The target was an EfeO-type cupredoxin-like domain-containing protein from Mycolicibacterium psychrotolerans.

Target sequence: MNKSGSFWAAVCLVATAATACGWASTSGTAGADAATVTIASMHYGPPVTVPPGARIAVTNNDSVEHSVTSDAANAFTVDVDGNQQGAFTAPSAPGEYTFHCKYHPAMHGTLIVK

Starting antibody Fv, with VH and VL each numbered sequentially: VH: DVQLKQSGPGLVQPSQSLSITCTVSGFSLTDNRVHWVRQSPGKGLEWLGVIKEKGNTKYNAAFISRLTISKDNSKSQVFFKMNSLQANDTGIYYCGRESDTSAIDYWGQGTSVTVSS VL: DIQMTQTTSSLSASLGDRVTISCRASQDILNALNWYQQKPDGTVKLLIYYASKLASGVPSRFSGSGSGTDYSLTISNLEQEDIATYFCQQSFSSSWTFGGGTKLEIK

Computed backbone of the complex, before any changes:
Amino acid sequence: MNKSGSFWAAVCLVATAATACGWASTSGTAGADAATVTIASMHYGPPVTVPPGARIAVTNNDSVEHSVTSDAANAFTVDVDGNQQGAFTAPSAPGEYTFHCKYHPAMHGTLIVK
Amino acid sequence: DVQLKQSGPGLVQPSQSLSITCTVSGFSLTDNRVHWVRQSPGKGLEWLGVIKEKGNTKYNAAFISRLTISKDNSKSQVFFKMNSLQANDTGIYYCGRESDTSAIDYWGQGTSVTVSS
Amino acid sequence: DIQMTQTTSSLSASLGDRVTISCRASQDILNALNWYQQKPDGTVKLLIYYASKLASGVPSRFSGSGSGTDYSLTISNLEQEDIATYFCQQSFSSSWTFGGGTKLEIK
């Protein structure tokens, strides 16, 4: 139990209006995020495709902490507590970026930047 | 060059508080997590809690009512405070850095704590 | 909580021996398993992470194996400096737990 007080975490999943301010996206963007990585049952789900520099939401539906950590050194990393939300920024260089969970090394995912 | 140096040994009277400072070097507290683990004759190694990069904490449920972990990023210090100590809290208390692979890759030297009964 | 069990609490072996220390988790921990060495003076260091990966600076005579619920630490060619207590620890859950430890002595 965390001693930082009330833990009624607001759902950080972005369901806000799509921003028209300079976002270049080939998919239907909802709110500020170009895509969502949804973690459930120790899996990241299918690959997501985003433009360079896009903001990517992470929804952790598991009760344990997970991370989205690039296999390539220092490209991106975000930790998301159980049943919480997070976000990270896609690399600026186009390419295929594999990632893993630093807490559960058997979990693998793929981010496509184009 | 990674080091964690803990404050010296402590003798604590029953029902009093234990305070330990873990001073770190060779890494930043804004980018790294620090754990606390104790070793006691009755229970071996016990994980007590962690302070994360943004200052949020998670505690072992058995200790949450009396344990506070905090830090000062600019001083490279992590603070451990546990209230209401009893004789079975006697043991060695360690701070440690969480590696990128979810292990404690560097440990402090340990602080020996005796709670006289 | 995930319980970590080291059924052997102490072990005697001779210099040069090959020693295996076992650790069992109460559920599948998907190789989120660390091994630590605690010297008699209280100094602790990481030996193995992710069940089988050797930590920096650790001699190659140490190795880790296993999967699922069953894990092992092996020390080949035992040396005097290997006198220590060895602990397994799971990092699968947000509440870390340790095995009870296996004290290794030289006979």

All structures and binding outcomes described here were computed predictions, and none was measured.

## Trial 1: VH Y59Q

The swap Y59Q in CDR-H2 left predicted binding essentially unchanged from the starting design. VH Tyr59 had no lasting contact with the target, and the smaller, polar glutamine made none either, so the aromatic ring appeared dispensable here. The starting design remained the running best.

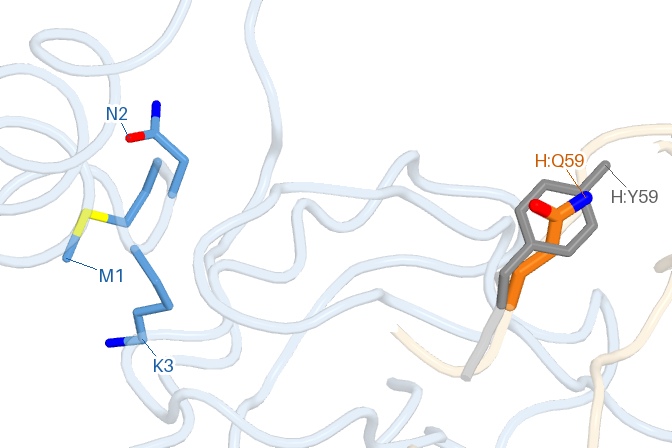
VH Y59Q is shown with target Met1, Asn2 and Lys3, with the old side chain in gray, the new one in orange and target residues in blue. These views use one predicted model apiece and draw its polar contacts as dashes; only those that persist from model to model count as bonds in the text.

## Trial 2: VH T57Q and D100W

With T57Q in CDR-H2 and D100W in CDR-H3, the modelled interaction stayed about as strong as before. VH position 57 did not engage the target as threonine or glutamine. VH Asp100 had only grazed target Lys102, whereas the much larger tryptophan lay against target Thr69, Asn74, Phe76 and Thr77.

Elsewhere, VH Glu98 gained a salt bridge to target Lys102 and a hydrogen bond to target Tyr103, but also came near the negatively charged target Asp79. That repulsion may have offset the new contacts. Neither swap was kept.

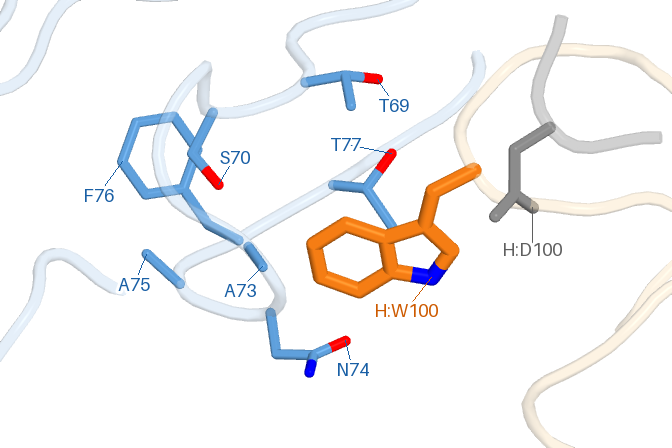
VH D100W is shown with nearby target residues, including Thr69, Asn74, Phe76 and Thr77.

## Trial 3: VH K52S

The CDR-H2 swap K52S produced a far poorer predicted binder. VH Lys52 had formed salt bridges with Glu65 and Asp81, acidic residues in the target's loops. Serine is neutral and much shorter, and the variant could not be placed on the target with confidence. This suggested that a long, positively charged side chain here helped anchor the antibody, and the lysine was retained.

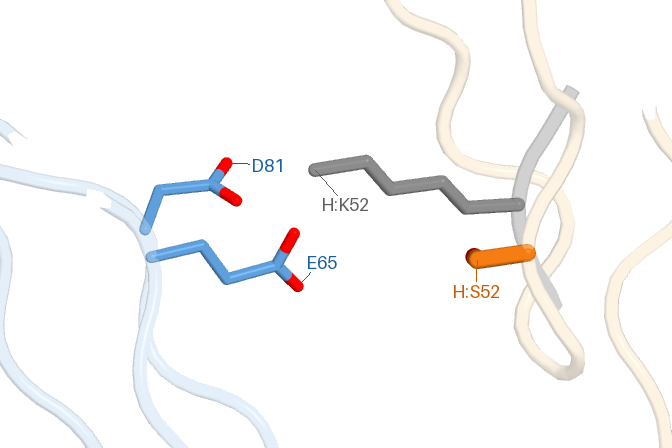
VH K52S is shown with target Glu65 and Asp81.

## Trial 4: VL Y50N and F92Q

A variant combining Y50N in CDR-L2 with F92Q in CDR-L3 was predicted to bind worse. VL Tyr50 had hydrogen-bonded to the backbone of target Lys102 and rested against target Pro105. Asparagine kept the proline contact but lost the hydrogen bond. VL Phe92 had packed against target Met42 and His104, and glutamine preserved only the backbone hydrogen bond to His104.

Both swaps replaced an aromatic ring with an amide, which is probably less suited to covering methionine, proline and histidine side chains. This trial could not divide the loss between them, and both were discarded.

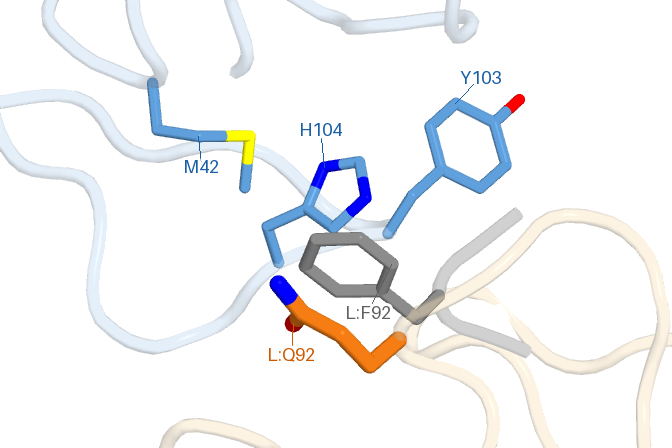
VL F92Q is shown with target Met42, Tyr103 and His104.

## Trial 5: VH T57Q and Y59M

Pairing T57Q with Y59M in CDR-H2 made no appreciable difference to predicted binding. Neither VH position held a contact with the target before or after the swaps. Position 59 had now accepted a polar and a hydrophobic replacement, as expected of a site outside the interface. The running best was still the starting design.

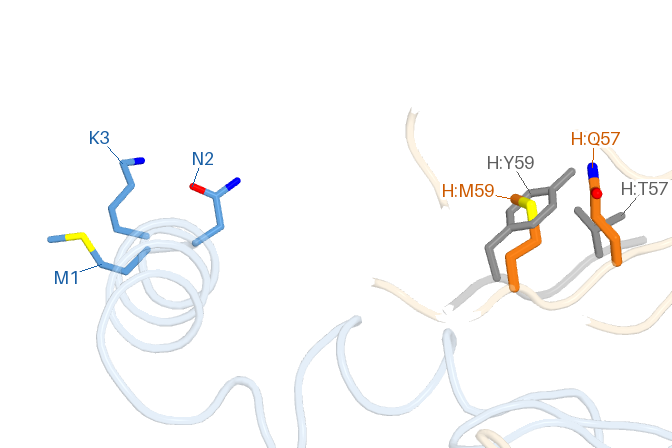
VH Y59M and T57Q are shown with target Met1, Asn2 and Lys3.

## Trial 6: VH S102T and VL S52N

Predicted binding held level when S102T in CDR-H3 was combined with S52N in CDR-L2. VH Ser102 had sat against target Tyr103. Threonine, which adds a methyl group, kept that contact, extended it to target Lys102 and hydrogen-bonded to the lysine's backbone. VL position 52 stayed clear of the target with either residue. The added contacts brought no evident benefit, and the pair was not carried forward.

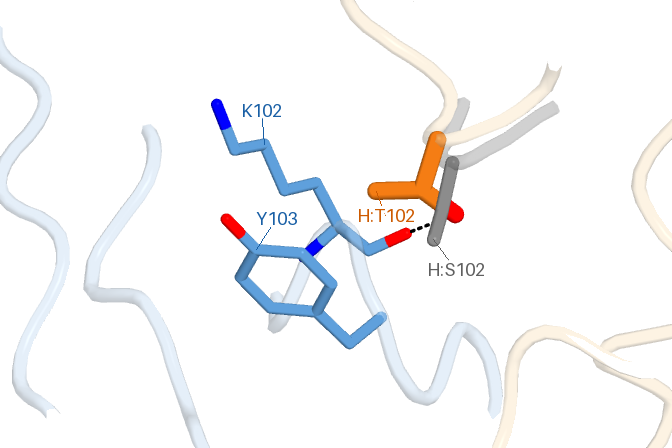
VH S102T is shown with target Lys102 and Tyr103.

## Trial 7: VL W96Y

The modelled interaction became stronger with W96Y in CDR-L3. VL Trp96 had made no persistent contact with the target, and tyrosine only brushed target Tyr103. The clearer change was on the other chain, where VH Glu98 gained a salt bridge to target Lys102 and a hydrogen bond to target Tyr103.

The same Glu98 contacts had appeared in trial 2, but this time they came without the close approach to target Asp79. The smaller ring may therefore have helped indirectly, by letting CDR-H3 settle more favorably against the target loop. This variant became the running best.

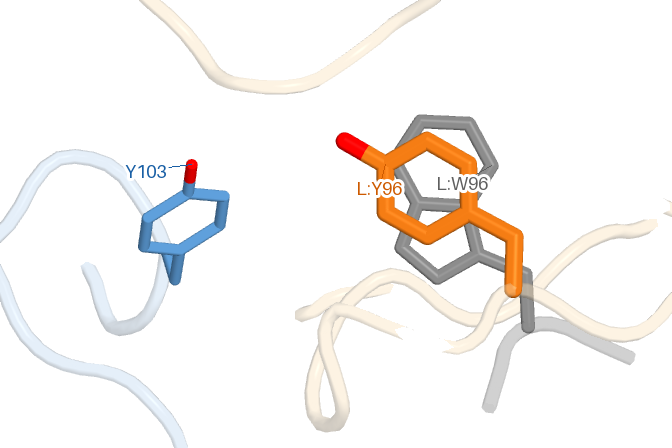
VL W96Y is shown with target Tyr103.

## Trial 8: VL N31M

Introducing N31M into CDR-L1 neither improved nor reduced predicted binding. VL Asn31 had been in marginal contact with target Pro105, and so was methionine. A longer, more hydrophobic side chain apparently found little extra surface to cover at this edge of the interface. The swap was dropped.

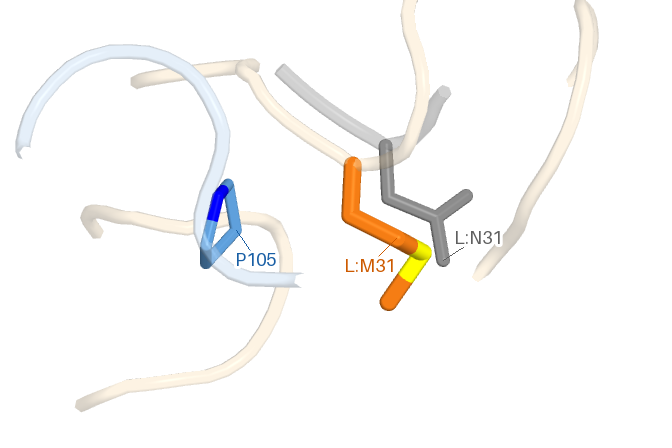
VL N31M is shown with target Pro105.

## Trial 9: VL Y96F

The CDR-L3 swap Y96F gave about as good a predicted binder as the running best. Removing the hydroxyl from VL Tyr96 ended its faint contact with target Tyr103. Because phenylalanine served equally well, the gain in trial 7 more likely came from replacing the bulky tryptophan with a smaller ring than from the hydroxyl. Tyrosine stayed in place.

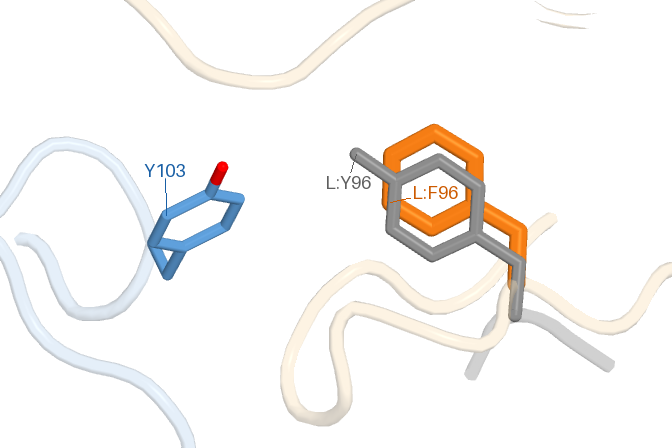
VL Y96F is shown with target Tyr103.

## Trial 10: VH R33Y and S102T

Together, R33Y in CDR-H1 and S102T in CDR-H3 improved predicted binding. VH Arg33 had formed salt bridges with target Glu65 and Asp79 and a hydrogen bond to target Tyr103, but its positive charge also lay close to that of target Lys102. The neutral tyrosine gave up those interactions and the repulsion, while still packing against Asp79, a strand residue, and hydrogen-bonding to it. VH Thr102 contacted target Lys102 as well as Tyr103.

The surrounding charges also rearranged. VH Lys52 switched from target Asp81 to Asp79, and VH Lys58 formed new salt bridges with target Glu65 and Asp81. VH Glu53 was no longer near target Asp79, and VH Glu98 lost its hydrogen bond to target Tyr103.

The lysines thus seemed to take over the acidic patch, with less repulsion between like charges. S102T had shown no benefit in trial 6, but that was with a different partner and background, so neither swap could be credited alone. Both entered the running best.

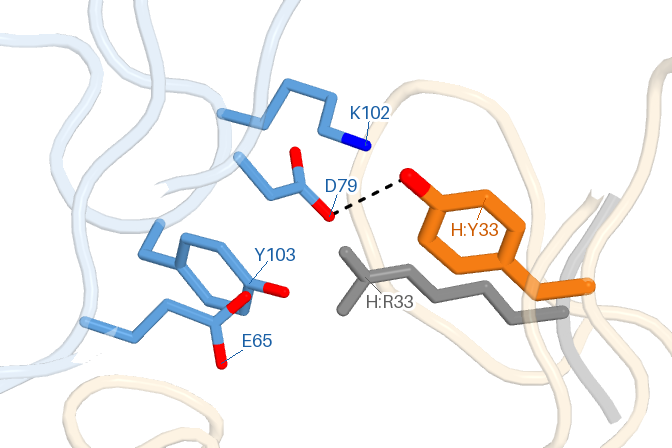
VH R33Y is shown with target Glu65, Asp79, Lys102 and Tyr103.

## Trial 11: VH K58D

Predicted binding was greatly reduced by K58D in CDR-H2. VH Lys58 had been paired with target Glu65 and Asp81, and with aspartate in its place no reliable bound arrangement emerged. Reversing the charge would be expected to remove those salt bridges and set a carboxylate against an already negative surface. The running best kept its lysine.

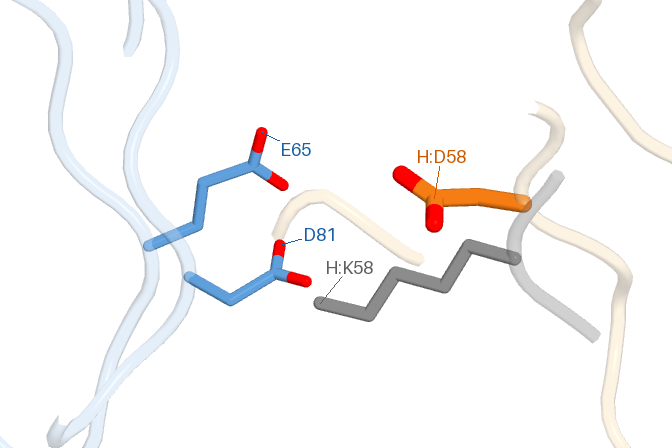
VH K58D is shown with target Glu65 and Asp81.

## Trial 12: VL Y50N

Made on its own, Y50N in CDR-L2 weakened the modelled interaction. VL Tyr50 had hydrogen-bonded to the backbone of target Lys102 while lying against target Pro105. The shorter asparagine lost that bond and scarcely reached the proline. This swap could therefore have accounted for the loss in trial 4, leaving the separate effect of VL F92Q unknown. It was not adopted.

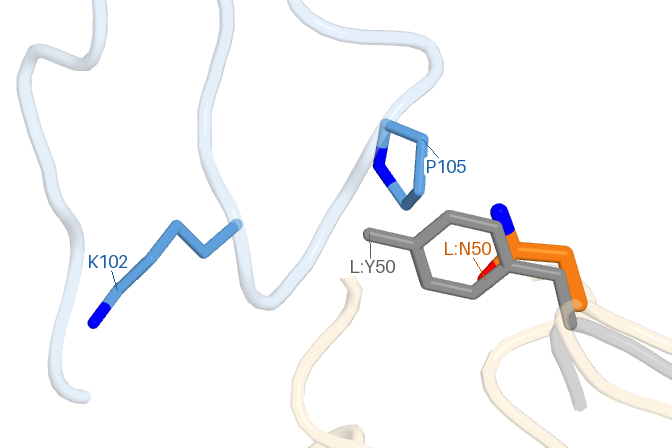
VL Y50N is shown with target Lys102 and Pro105.

## Trial 13: VH E53P

The variant carrying E53P in CDR-H2 was predicted to bind better. Neither VH Glu53 nor the proline held a contact with the target, so direct contacts did not explain the result. Proline may have stiffened the loop that presents VH Lys52 and Lys58, or removing a negative charge may have eased the approach to the acidic patch. Both explanations remained conjectures. The variant became the running best.

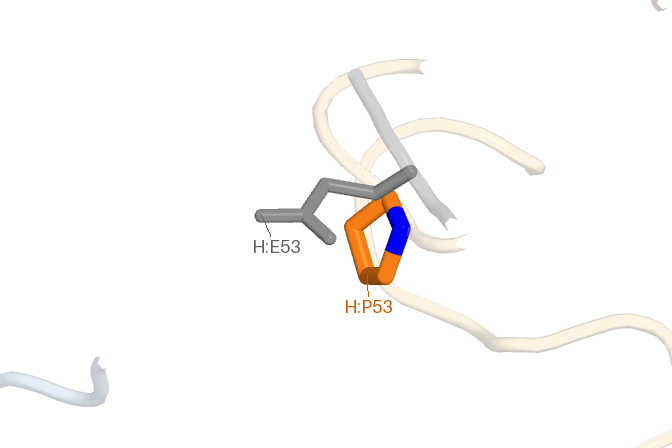
VH E53P is shown with no target residue close enough to be drawn.

## Trial 14: VL Y50R

Y50R in CDR-L2 yielded a poorer predicted binder. Arginine still lay against target Pro105, but it did not reproduce the hydrogen bond from VL Tyr50 to the backbone of target Lys102. A short, neutral replacement and a long, charged one had now both lost this bond. The site therefore seemed to favor tyrosine's rigid ring and well-placed hydroxyl, and Tyr50 was retained.

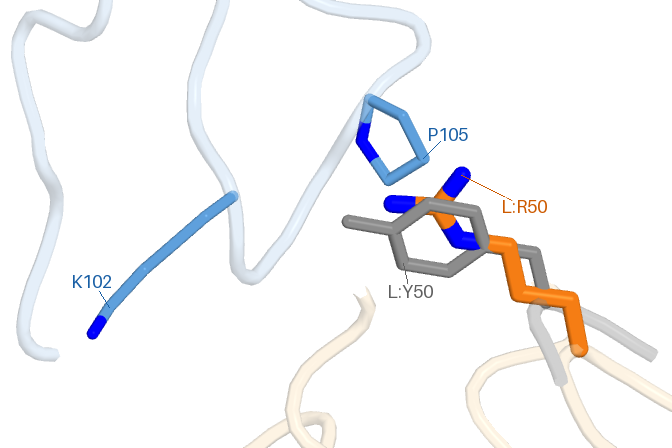
VL Y50R is shown with target Lys102 and Pro105.

## Trial 15: VH K52S

Applied to the current running best, K52S in CDR-H2 was predicted to bind far worse. VH Lys52 had by then been bridging target Glu65 and Asp79, and the serine variant again had no dependable placement on the target. The lysine appeared just as important as in trial 3, despite its change of partner and the added support from VH Lys58. The swap was rejected.

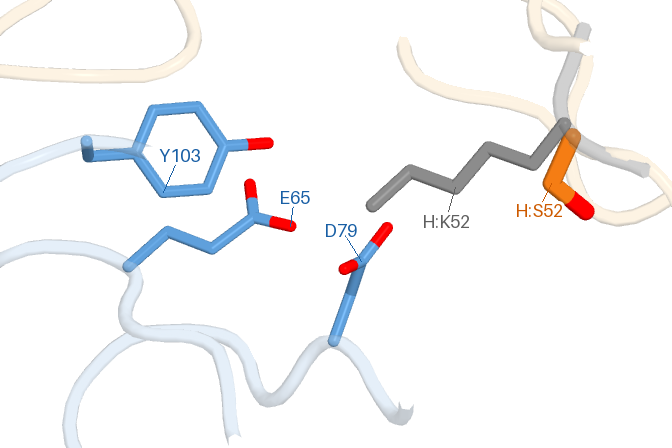
VH K52S, laid onto the pose of the running best, is shown with target Glu65, Asp79 and Tyr103.

## The final design

The overall best design came from trial 13 and carried VH R33Y, E53P and S102T together with VL W96Y. It was a far better predicted binder than the starting design, and its interface was modelled with confidence.

Final sequence: VH: DVQLKQSGPGLVQPSQSLSITCTVSGFSLTDNYVHWVRQSPGKGLEWLGVIKPKGNTKYNAAFISRLTISKDNSKSQVFFKMNSLQANDTGIYYCGRESDTTAIDYWGQGTSVTVSS VL: DIQMTQTTSSLSASLGDRVTISCRASQDILNALNWYQQKPDGTVKLLIYYASKLASGVPSRFSGSGSGTDYSLTISNLEQEDIATYFCQQSFSSSYTFGGGTKLEIK

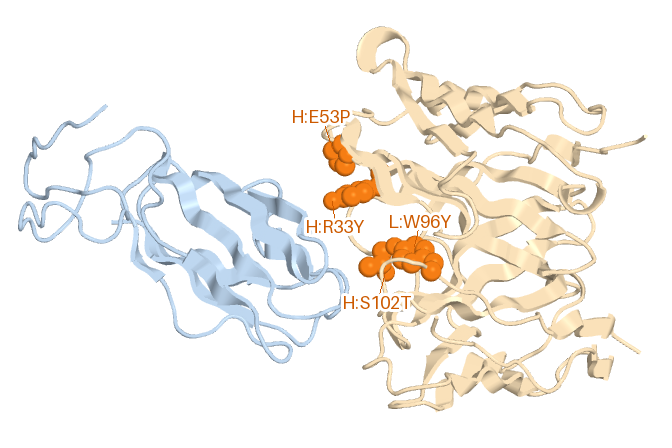
The whole final complex is shown with the target in pale blue, the binder in pale orange and the side chains that differ from the start as orange spheres.

## What the predictions favored

The predictions most clearly favored long, positive side chains facing target Glu65, Asp79 and Asp81, supplied by VH Lys52 and Lys58. Beside this patch, target Lys102 called for neutral or acidic partners. In the final design, VH Tyr33 hydrogen-bonded to both Asp79 and Lys102, VH Glu98 and Asp100 formed salt bridges with Lys102, and VH Thr102 lay against Lys102 and Tyr103.

On VL, the predictions favored tyrosine at position 50, covering target Pro105 and bonding to the Lys102 backbone. VL Phe92 packed against target Met42 and His104, and VL Ser94 hydrogen-bonded to target Glu65 and touched Tyr103, although neither was tested alone. Away from the main contacts, tyrosine or phenylalanine was preferred to tryptophan at VL 96, and proline to glutamate at VH 53. The swaps tried at VH 57, VH 59, VL 31 and VL 52 offered no evident gain.

The changes to avoid were removing the positive charge at VH 52, reversing it at VH 58 and giving up the tyrosine at VL 50. More tentatively, the predictions disfavored placing like charges beside target Asp79 or Lys102.